The target is a DUF6993 domain-containing protein from Microbacteriaceae.

Target sequence: MVANGTAEQEKPFFDQVNGKLFASNGSANGRDIIDNLVASGFVKADMQVTPDKTSIGGNADSILFSVKIGDSCLLGQHGGAGYESSVQKALANGTCLIGKTRPIDW

Starting binder: SLRLELIAFVQYIHKIVEKAFKKGFISAEQAKMFINYITGEASEFLSVSPNPSPSEVKDFYDFLIEELKSFEEQVDLKPKKKKKQ

Co-folded model of the target and the binder:
């Protein structure tokens, strides 16, 4: 992890951390993803994640997650199609993920 | 049919997302992530409930409406109320 690094500088490490998790646990849920990022030194308070379940109770097709660093976001998506990530500018309201997210309340 | 109405609403959401991208509110990758998320949710719903009841359709429609509302607030696409009276 690069101390005081930008989102672009941290992206290789972000991808390494997530890739290791998903290789060992392809069914990792939102809590697993967030806890792994926290254990790796990312700031929990700067994170967002989508729910594990749909509003009708089925498993979500994918989980979106993010870490905000400055005005930029490390974005990740993992599900049946695999893992993808990017670095993008934060939304106008200062958040990273489009749509509804769940509270990170653990 | 209810299936076709659901598909049409998902396509409507895609158009709203494209509008936000063209206006510069979101990046192409942000648009792709959200579209994939919504499309995946719809596909999963239709896989689990190929002949959904009216109640199931309503519940999933309400989910899509809430996602769209959250999106529109995040990208400031909704008309603002300006009058103070």
């Amino acid at each position: 992890m690069v101390a005081n690094g930008t989102a672009e500088q941290e992206k290789p490490f972000f991808d390494q951390v997530n890739g290791k998790l998903f290789a060992s646990n392809g069914s990792a849920n939102g809590r697993d993803i967030i806890d792994n990022l926290v254990a790796s030194g990312f700031v929990k308070a700067d994170m967002q994640v989508t729910p594990d379940k749909t509003s009708i109770g089925g498993n979500a097709d994918s989980i979106l997650f993010s870490v905000k660093i400055g005005d930029s976001c490390l974005l990740g998506q993992h599900g049946g199609a695999g893992y993808e990530s990017s670095v993008q500018k934060a939304l106008a309201n200062g958040t990273c993920l489009i749509g509804k997210t769940r509270p990170i309340d653990w | 049919s209810l299936r076709l109405e659901l598909i049409a609403f998902v396509q409507y959401i895609h158009k709203i997302v494209e509008k936000a991208f063209k206006k510069g509110f979101i990046s192409a990758e942000q648009a792709k992530m959200f579209i994939n998320y919504i499309t995946g949710e719809a596909s999963e719903f239709l896989s689990v409930s190929p002949n959904p009841s009216p109640s199931e359709v309503k519940d999933f429609y309400d989910f899509l409406i809430e996602e769209l509302k959250s999106f529109e607030e995040q990208v400031d696409l909704k008309p603002k109320k300006k009058k103070k009276q």

All the structures and effects on binding described here come from computational prediction, and none from a lab measurement.

Round 1 mutates binder Lys32 to Arg, which makes the predicted interaction stronger than in the starting design. Either side chain reaches from helix 2 to form a salt bridge with target Glu84. Arginine's broad guanidinium group may pair better with that carboxylate, though the contacts don't settle it. This variant becomes the template, the best design so far and the base for further mutations.

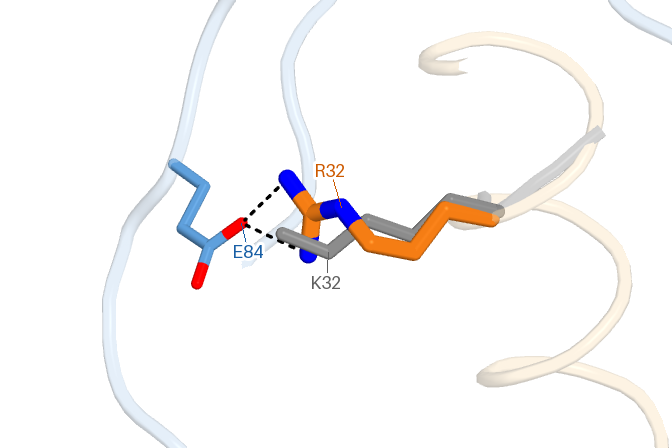
Binder Lys32 to Arg beside target Glu84, with the old side chain in gray, the new one in orange and the target in blue. Each close-up shows one of several predicted models, with close polar atoms joined by dashes; some don't hold up in repeat predictions, and the text doesn't count them.

Round 2 tries Ser70 to Glu on the binder's helix 3, and this sharply reduces predicted binding. Ser70 lies against target Gly99, while the mutant cannot be placed reliably on the target. My guess is that a long, charged side chain fits poorly so close to the target backbone. Ser70 stays.

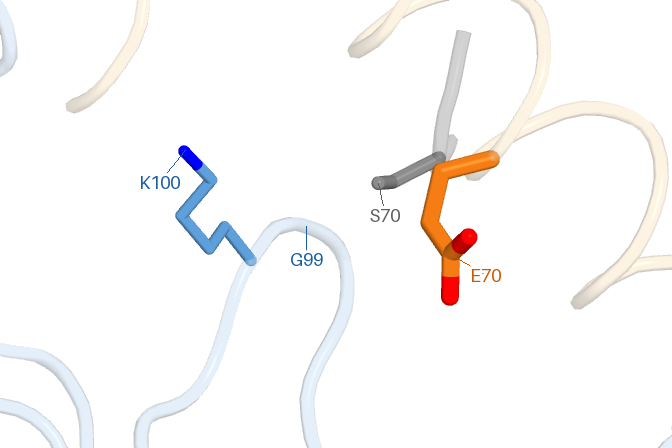
Binder Ser70 to Glu, with target Gly99 and Lys100.

Round 3 changes Gln30 to Phe on helix 2, and the modelled affinity is far lower than the template's. Gln30 rests on target Gln88 and hydrogen bonds to the backbone of target Lys89. A phenyl ring cannot make that bond, which may be why no dependable complex emerges. The mutation is dropped.

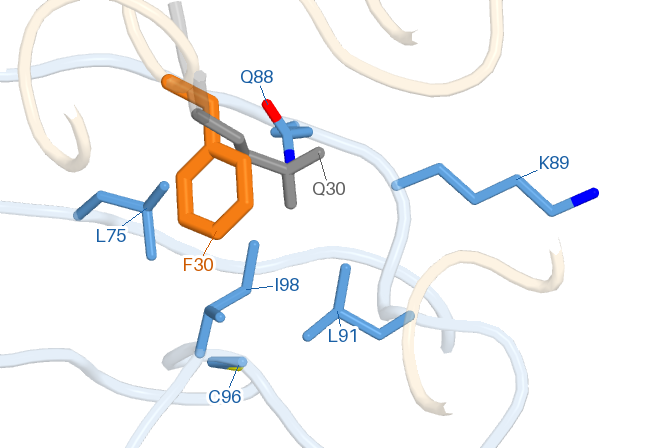
Binder Gln30 to Phe among target Leu75, Gln88, Lys89, Cys96 and Ile98.

Round 4 combines Arg32 to Lys, Phe34 to Tyr, Glu66 to Gln and Glu67 to Lys. Computed affinity declines steeply, so the template stands. In it, Phe34 covers target Ile98 and Gly99, Glu67 hydrogen bonds to the backbone of target Lys100, and Glu66 grazes that lysine. The variant has no trustworthy binding mode to inspect. Replacing two acids near Lys100 with an amide and a positive charge could hurt, but round 1 is undone too, and the effects can't be separated.

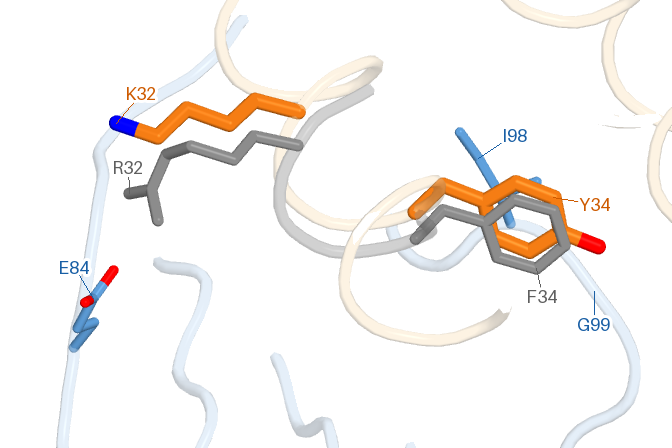
Binder Phe34 to Tyr and Arg32 to Lys, with target Glu84, Ile98 and Gly99.

Round 5 is Glu41 to Arg on helix 2, and the variant is predicted to gain affinity. The glutamate touches target Ala60 and hydrogen bonds to the backbone of target Asp61, whereas the arginine bonds to the backbone of target Pro51. A long hydrogen bond donor with a positive charge plausibly suits this spot better than a second acid near Asp61. Binder Glu56 also picks up a contact with target Ile56. Arg41 joins the template.

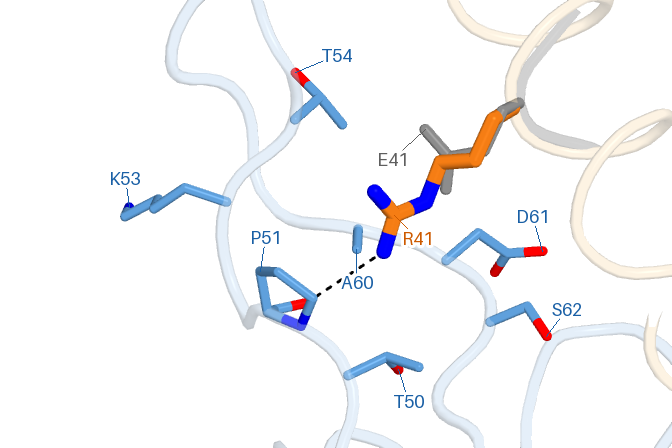
Binder Glu41 to Arg near target Pro51, Thr54, Ala60 and Asp61.

Round 6 brings Gln30 to Trp, Glu56 to Val, Asp59 to His and Gln74 to His. With these present, the binder's hold is expected to loosen greatly. Trp30 reaches target Leu75, Leu91 and Ile98 and bonds to the Cys96 backbone, but gives up the bond to Lys89. His74 bonds to target Asn93 in place of glutamine's links to the Leu97 and Gly99 backbone. Val56 and His59 only brush target Ile56 and Ser55. The added hydrophobic contact apparently can't repay these losses, and nothing is kept.

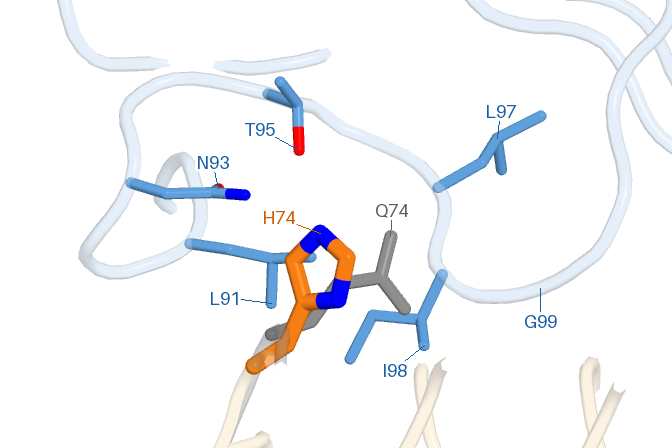
Binder Gln74 to His, with target Asn93, Leu97, Ile98 and Gly99.

Round 7 makes Val48 to Tyr, Glu56 to Phe and Phe71 to Leu, leaving the predicted interaction about as strong as the template's. Binder positions 48 and 56 still contact target Ile56, and position 71 still meets target Ile98. These contacts seem tolerant of different side chains, although a gain could be cancelling a loss. The template is unchanged.

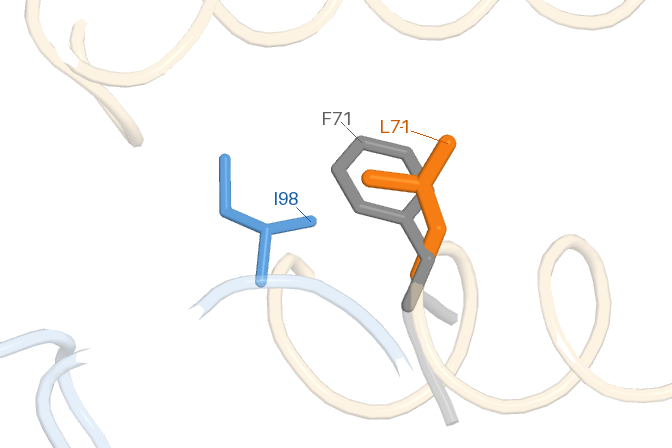
Binder Phe71 to Leu beside target Ile98.

Round 8 introduces Glu56 to Ala, Phe60 to Leu, Glu67 to Arg and Gln74 to Pro, all on helix 3. Together they greatly reduce predicted binding and are discarded. No reliable docked arrangement comes out, but proline is a reasonable suspect, since it strains helices and cannot replace glutamine's bonds to target Leu97 and Gly99. Arg67 would also put a positive charge next to target Lys100.

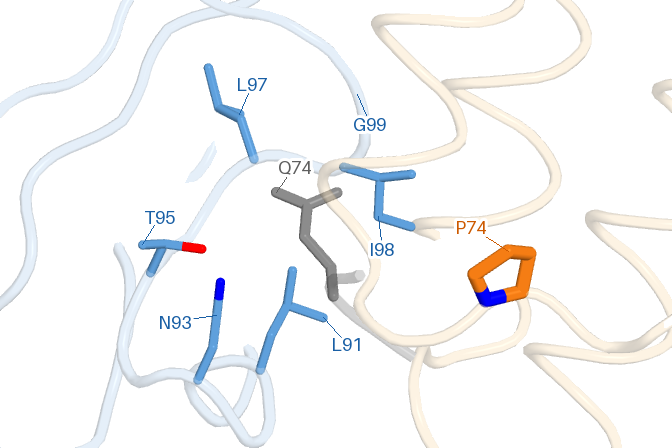
Binder Gln74 to Pro, overlaid on the template's pose, with target Leu91, Leu97, Ile98 and Gly99.

Round 9 has Arg41 to Ser, Ser70 to His and Gln74 to Glu, and its modelled affinity is much lower. The short Ser41 loses the bond to target Pro51. Glu74 keeps the backbone bond to target Gly99 but loses the one to Leu97, perhaps because a carboxylate only accepts hydrogen bonds while an amide also donates them. His70 touches the same target residues as the serine. None of these carries forward.

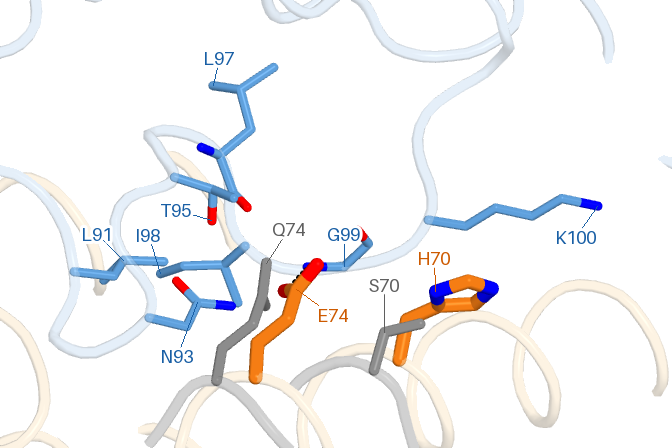
Binder Gln74 to Glu and Ser70 to His, with target Leu97, Ile98, Gly99 and Lys100.

Round 10 tests Glu29 to Val, Met33 to Phe and Ser70 to Ala, and computed affinity improves over the template. Val29 sits on target Ser86 and Gln88 and removes a negative charge close to target Glu84. Phe33 keeps methionine's contacts with target Leu75, Gly76 and Gln77 and adds Leu64 and Glu84, while Ala70 stays against target Gly99 and Lys100. Binder Gln30 also gains a bond to the backbone of target Cys96. Less repulsion and fuller coverage of the target's strands are likely contributors, though neither is isolated. All three mutations enter the template.

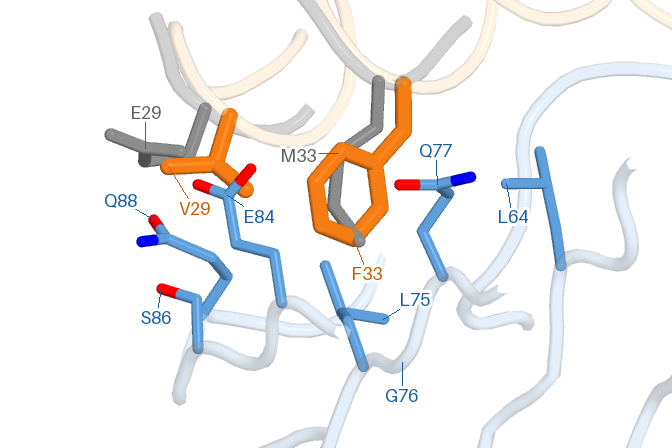
Binder Met33 to Phe and Glu29 to Val, with target Leu64, Leu75, Gln77, Glu84, Ser86 and Gln88.

Round 11 applies Phe33 to Tyr, Tyr37 to Thr and Gln74 to Ala, and the variant is predicted to lose a great deal of affinity. The binder shifts on the target, with Tyr33 bonding to target Thr50 and leaving Leu75 and Gly76. Thr37 lacks the tyrosine's contacts with target Thr50 and Leu64, and Ala74 loses the bonds to target Thr95, Leu97 and Gly99. Shortening two interface side chains at once probably helps unseat the binder. The template stays.

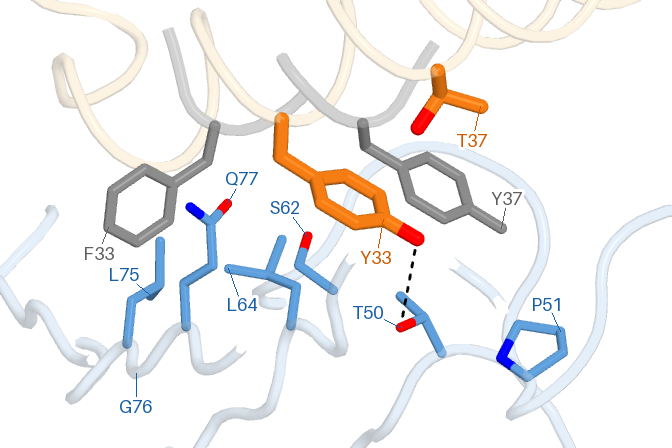
Binder Phe33 to Tyr and Tyr37 to Thr, with target Thr50, Leu64, Leu75 and Gln77.

Round 12 is Phe71 to Asp alone, and with it the modelled hold loosens. The aspartate gains a hydrogen bond to the backbone of target Gly99 but gives up the ring's packing against Ile98. Nonpolar cover for that isoleucine seems worth more than a bond from a charged group that is costly to desolvate. Phe71 remains.

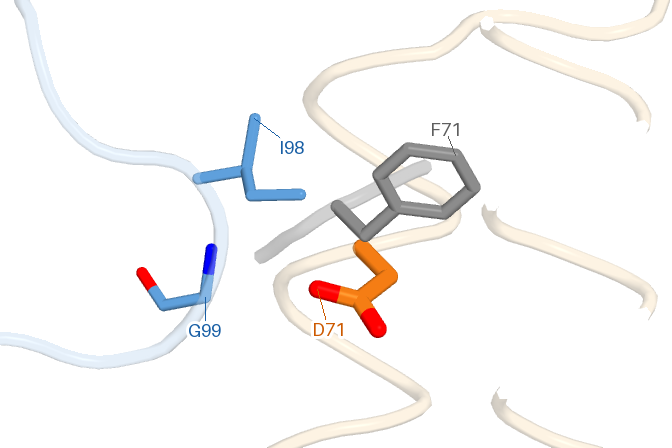
Binder Phe71 to Asp beside target Ile98 and Gly99.

Round 13 mutates Gln30 to Leu, making the predicted interaction far weaker than the template's. Leucine is similar in size and still touches target Leu75 and Ile98, but the bonds to the Lys89 and Cys96 backbone vanish. As a single mutation, this is good evidence that the amide itself matters. Gln30 is retained.

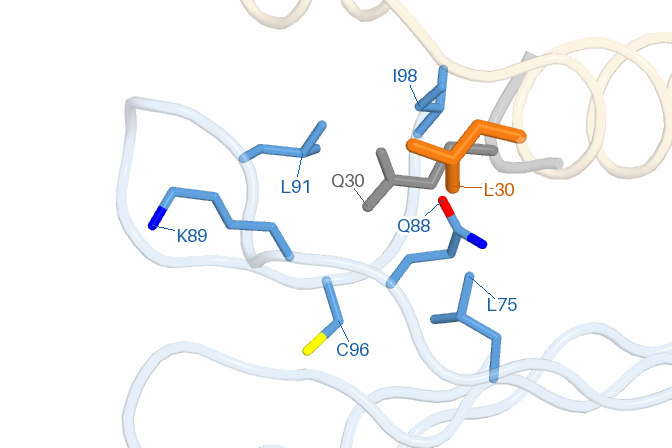
Binder Gln30 to Leu, with target Leu75, Lys89, Cys96 and Ile98.

Round 14 combines Ile26 to Leu, Gln30 to Lys, Arg41 to Tyr and Glu66 to Asp, which cuts predicted binding severely. The variant's placement is too uncertain to read contacts from. Losing the Gln30 amide could be enough, but the set also disturbs Arg41, now bonded to the backbone of target Ser62, and Glu66, now in a salt bridge with target Lys100. All four are dropped.

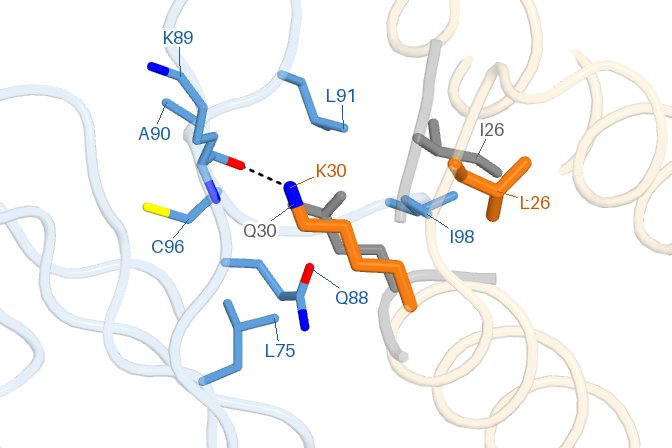
Binder Gln30 to Lys and Ile26 to Leu, with target Lys89, Leu91, Cys96 and Ile98.

Round 15 tries Val29 to Ile, Phe34 to Tyr and Phe60 to Met, and the modelled affinity is lower. Ile29 touches target Ser86 but no longer Gln88, and binder Gln30 loses contact with target Ile98. Tyr34 keeps the contacts with target Ile98 and Gly99, and position 60 still only skims target Ser55. These small differences point to no clear cause. The template is kept.

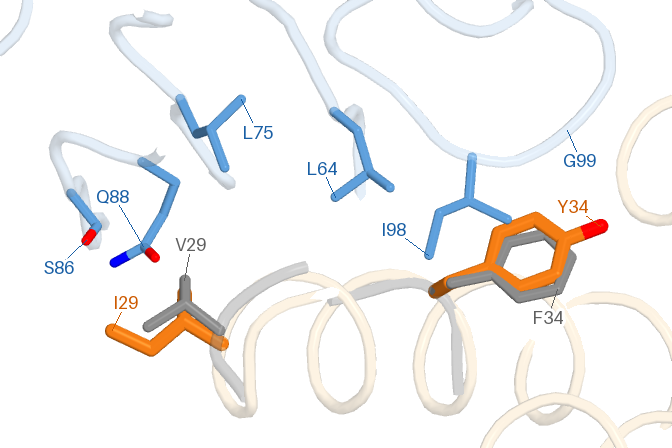
Binder Phe34 to Tyr and Val29 to Ile, with target Ser86, Gln88, Ile98 and Gly99.

Round 16 repeats Val29 to Ile alongside Phe33 to Ile and Phe60 to Glu, and computed affinity falls far below the template's. Ile33 reaches only target Leu64, suggesting that a branched side chain cannot spread over the strands as the flat ring does. Binder Gln30 also loses its bond to target Cys96. A new hydrogen bond from Glu60 to target Ser55 evidently doesn't compensate, and the variant is set aside.

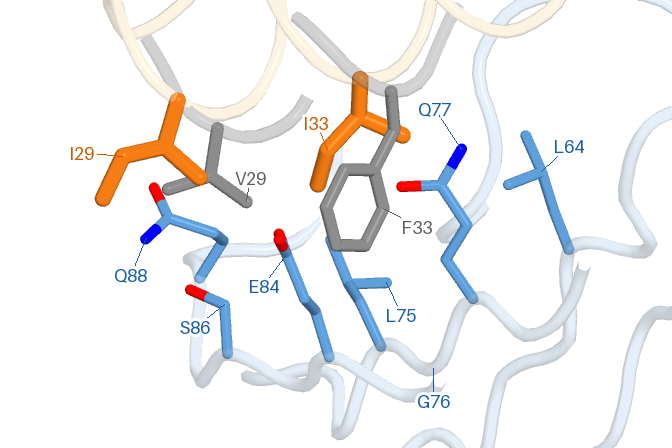
Binder Phe33 to Ile and Val29 to Ile, with target Leu64, Leu75, Gly76, Gln77 and Gln88.

Round 17 makes Phe25 to Tyr, Ile26 to Val, Glu67 to Asn and Leu77 to Glu. With these in place, the binder's hold is predicted to tighten. In the loop before helix 2, Val26 still meets target Leu91 and Ile98, and Tyr25 hardly reaches Leu91. Asn67 preserves the bond to the backbone of target Lys100, while Glu77 has no lasting target contact. Binder Gln30 gains contact with target Leu91, but binder Glu66 loses its salt bridge, so the contacts don't really explain the improvement. All four mutations are kept.

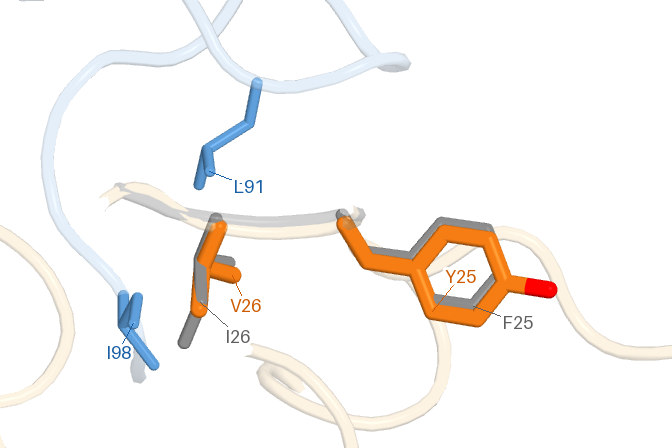
Binder Ile26 to Val and Phe25 to Tyr beside target Leu91 and Ile98.

The round 17 variant is the best overall, with far better predicted binding than the start: SLRLELIAFVQYIHKIVEKAFKKGYVSAVQARFFINYITGRASEFLSVSPNPSPSEVKDFYDFLIENLKAFEEQVDEKPKKKKKQ

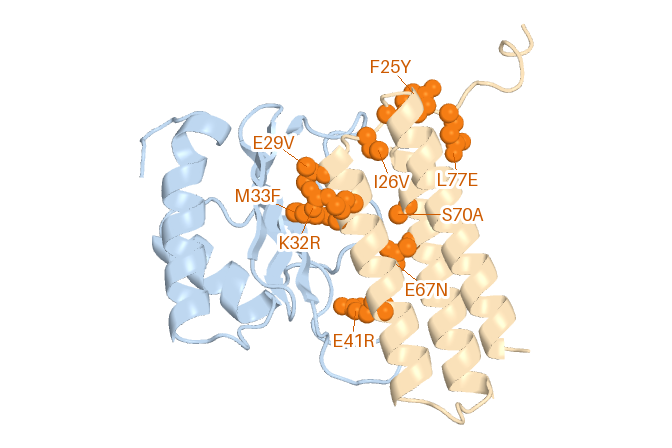
The final complex, with the target in pale blue, the binder in pale orange and the side chains that differ from the start as orange spheres.

Against this target, the predictions favor glutamine at binder positions 30 and 74. Gln30 bonds to the backbone of target Lys89 and Cys96, and Gln74 to that of Leu97 and Gly99. Every variant replacing either fares far worse, although Gln74 is only ever changed alongside other residues. Around them, the models favor nonpolar cover for target Ile98 from Val26, Phe34 and Phe71, with leucine apparently tolerated at 71. They also favor aromatic rings nearby, with Phe33 across the target's strands and Tyr37 on target Thr50 and Leu64.

Arginine is preferred at binder position 32, paired with target Glu84, and at 41, bonded to the target backbone, each supported by a single mutation. The case for an uncharged Val29, a small residue at 70 and a hydrogen bonding side chain at 67 rests more on combined mutations. The predictions argue most directly against replacing Gln30 with a hydrophobic residue or putting an acid at 70 or 71, and more tentatively against a positive charge at 67 or trading Phe33 for Ile or Tyr.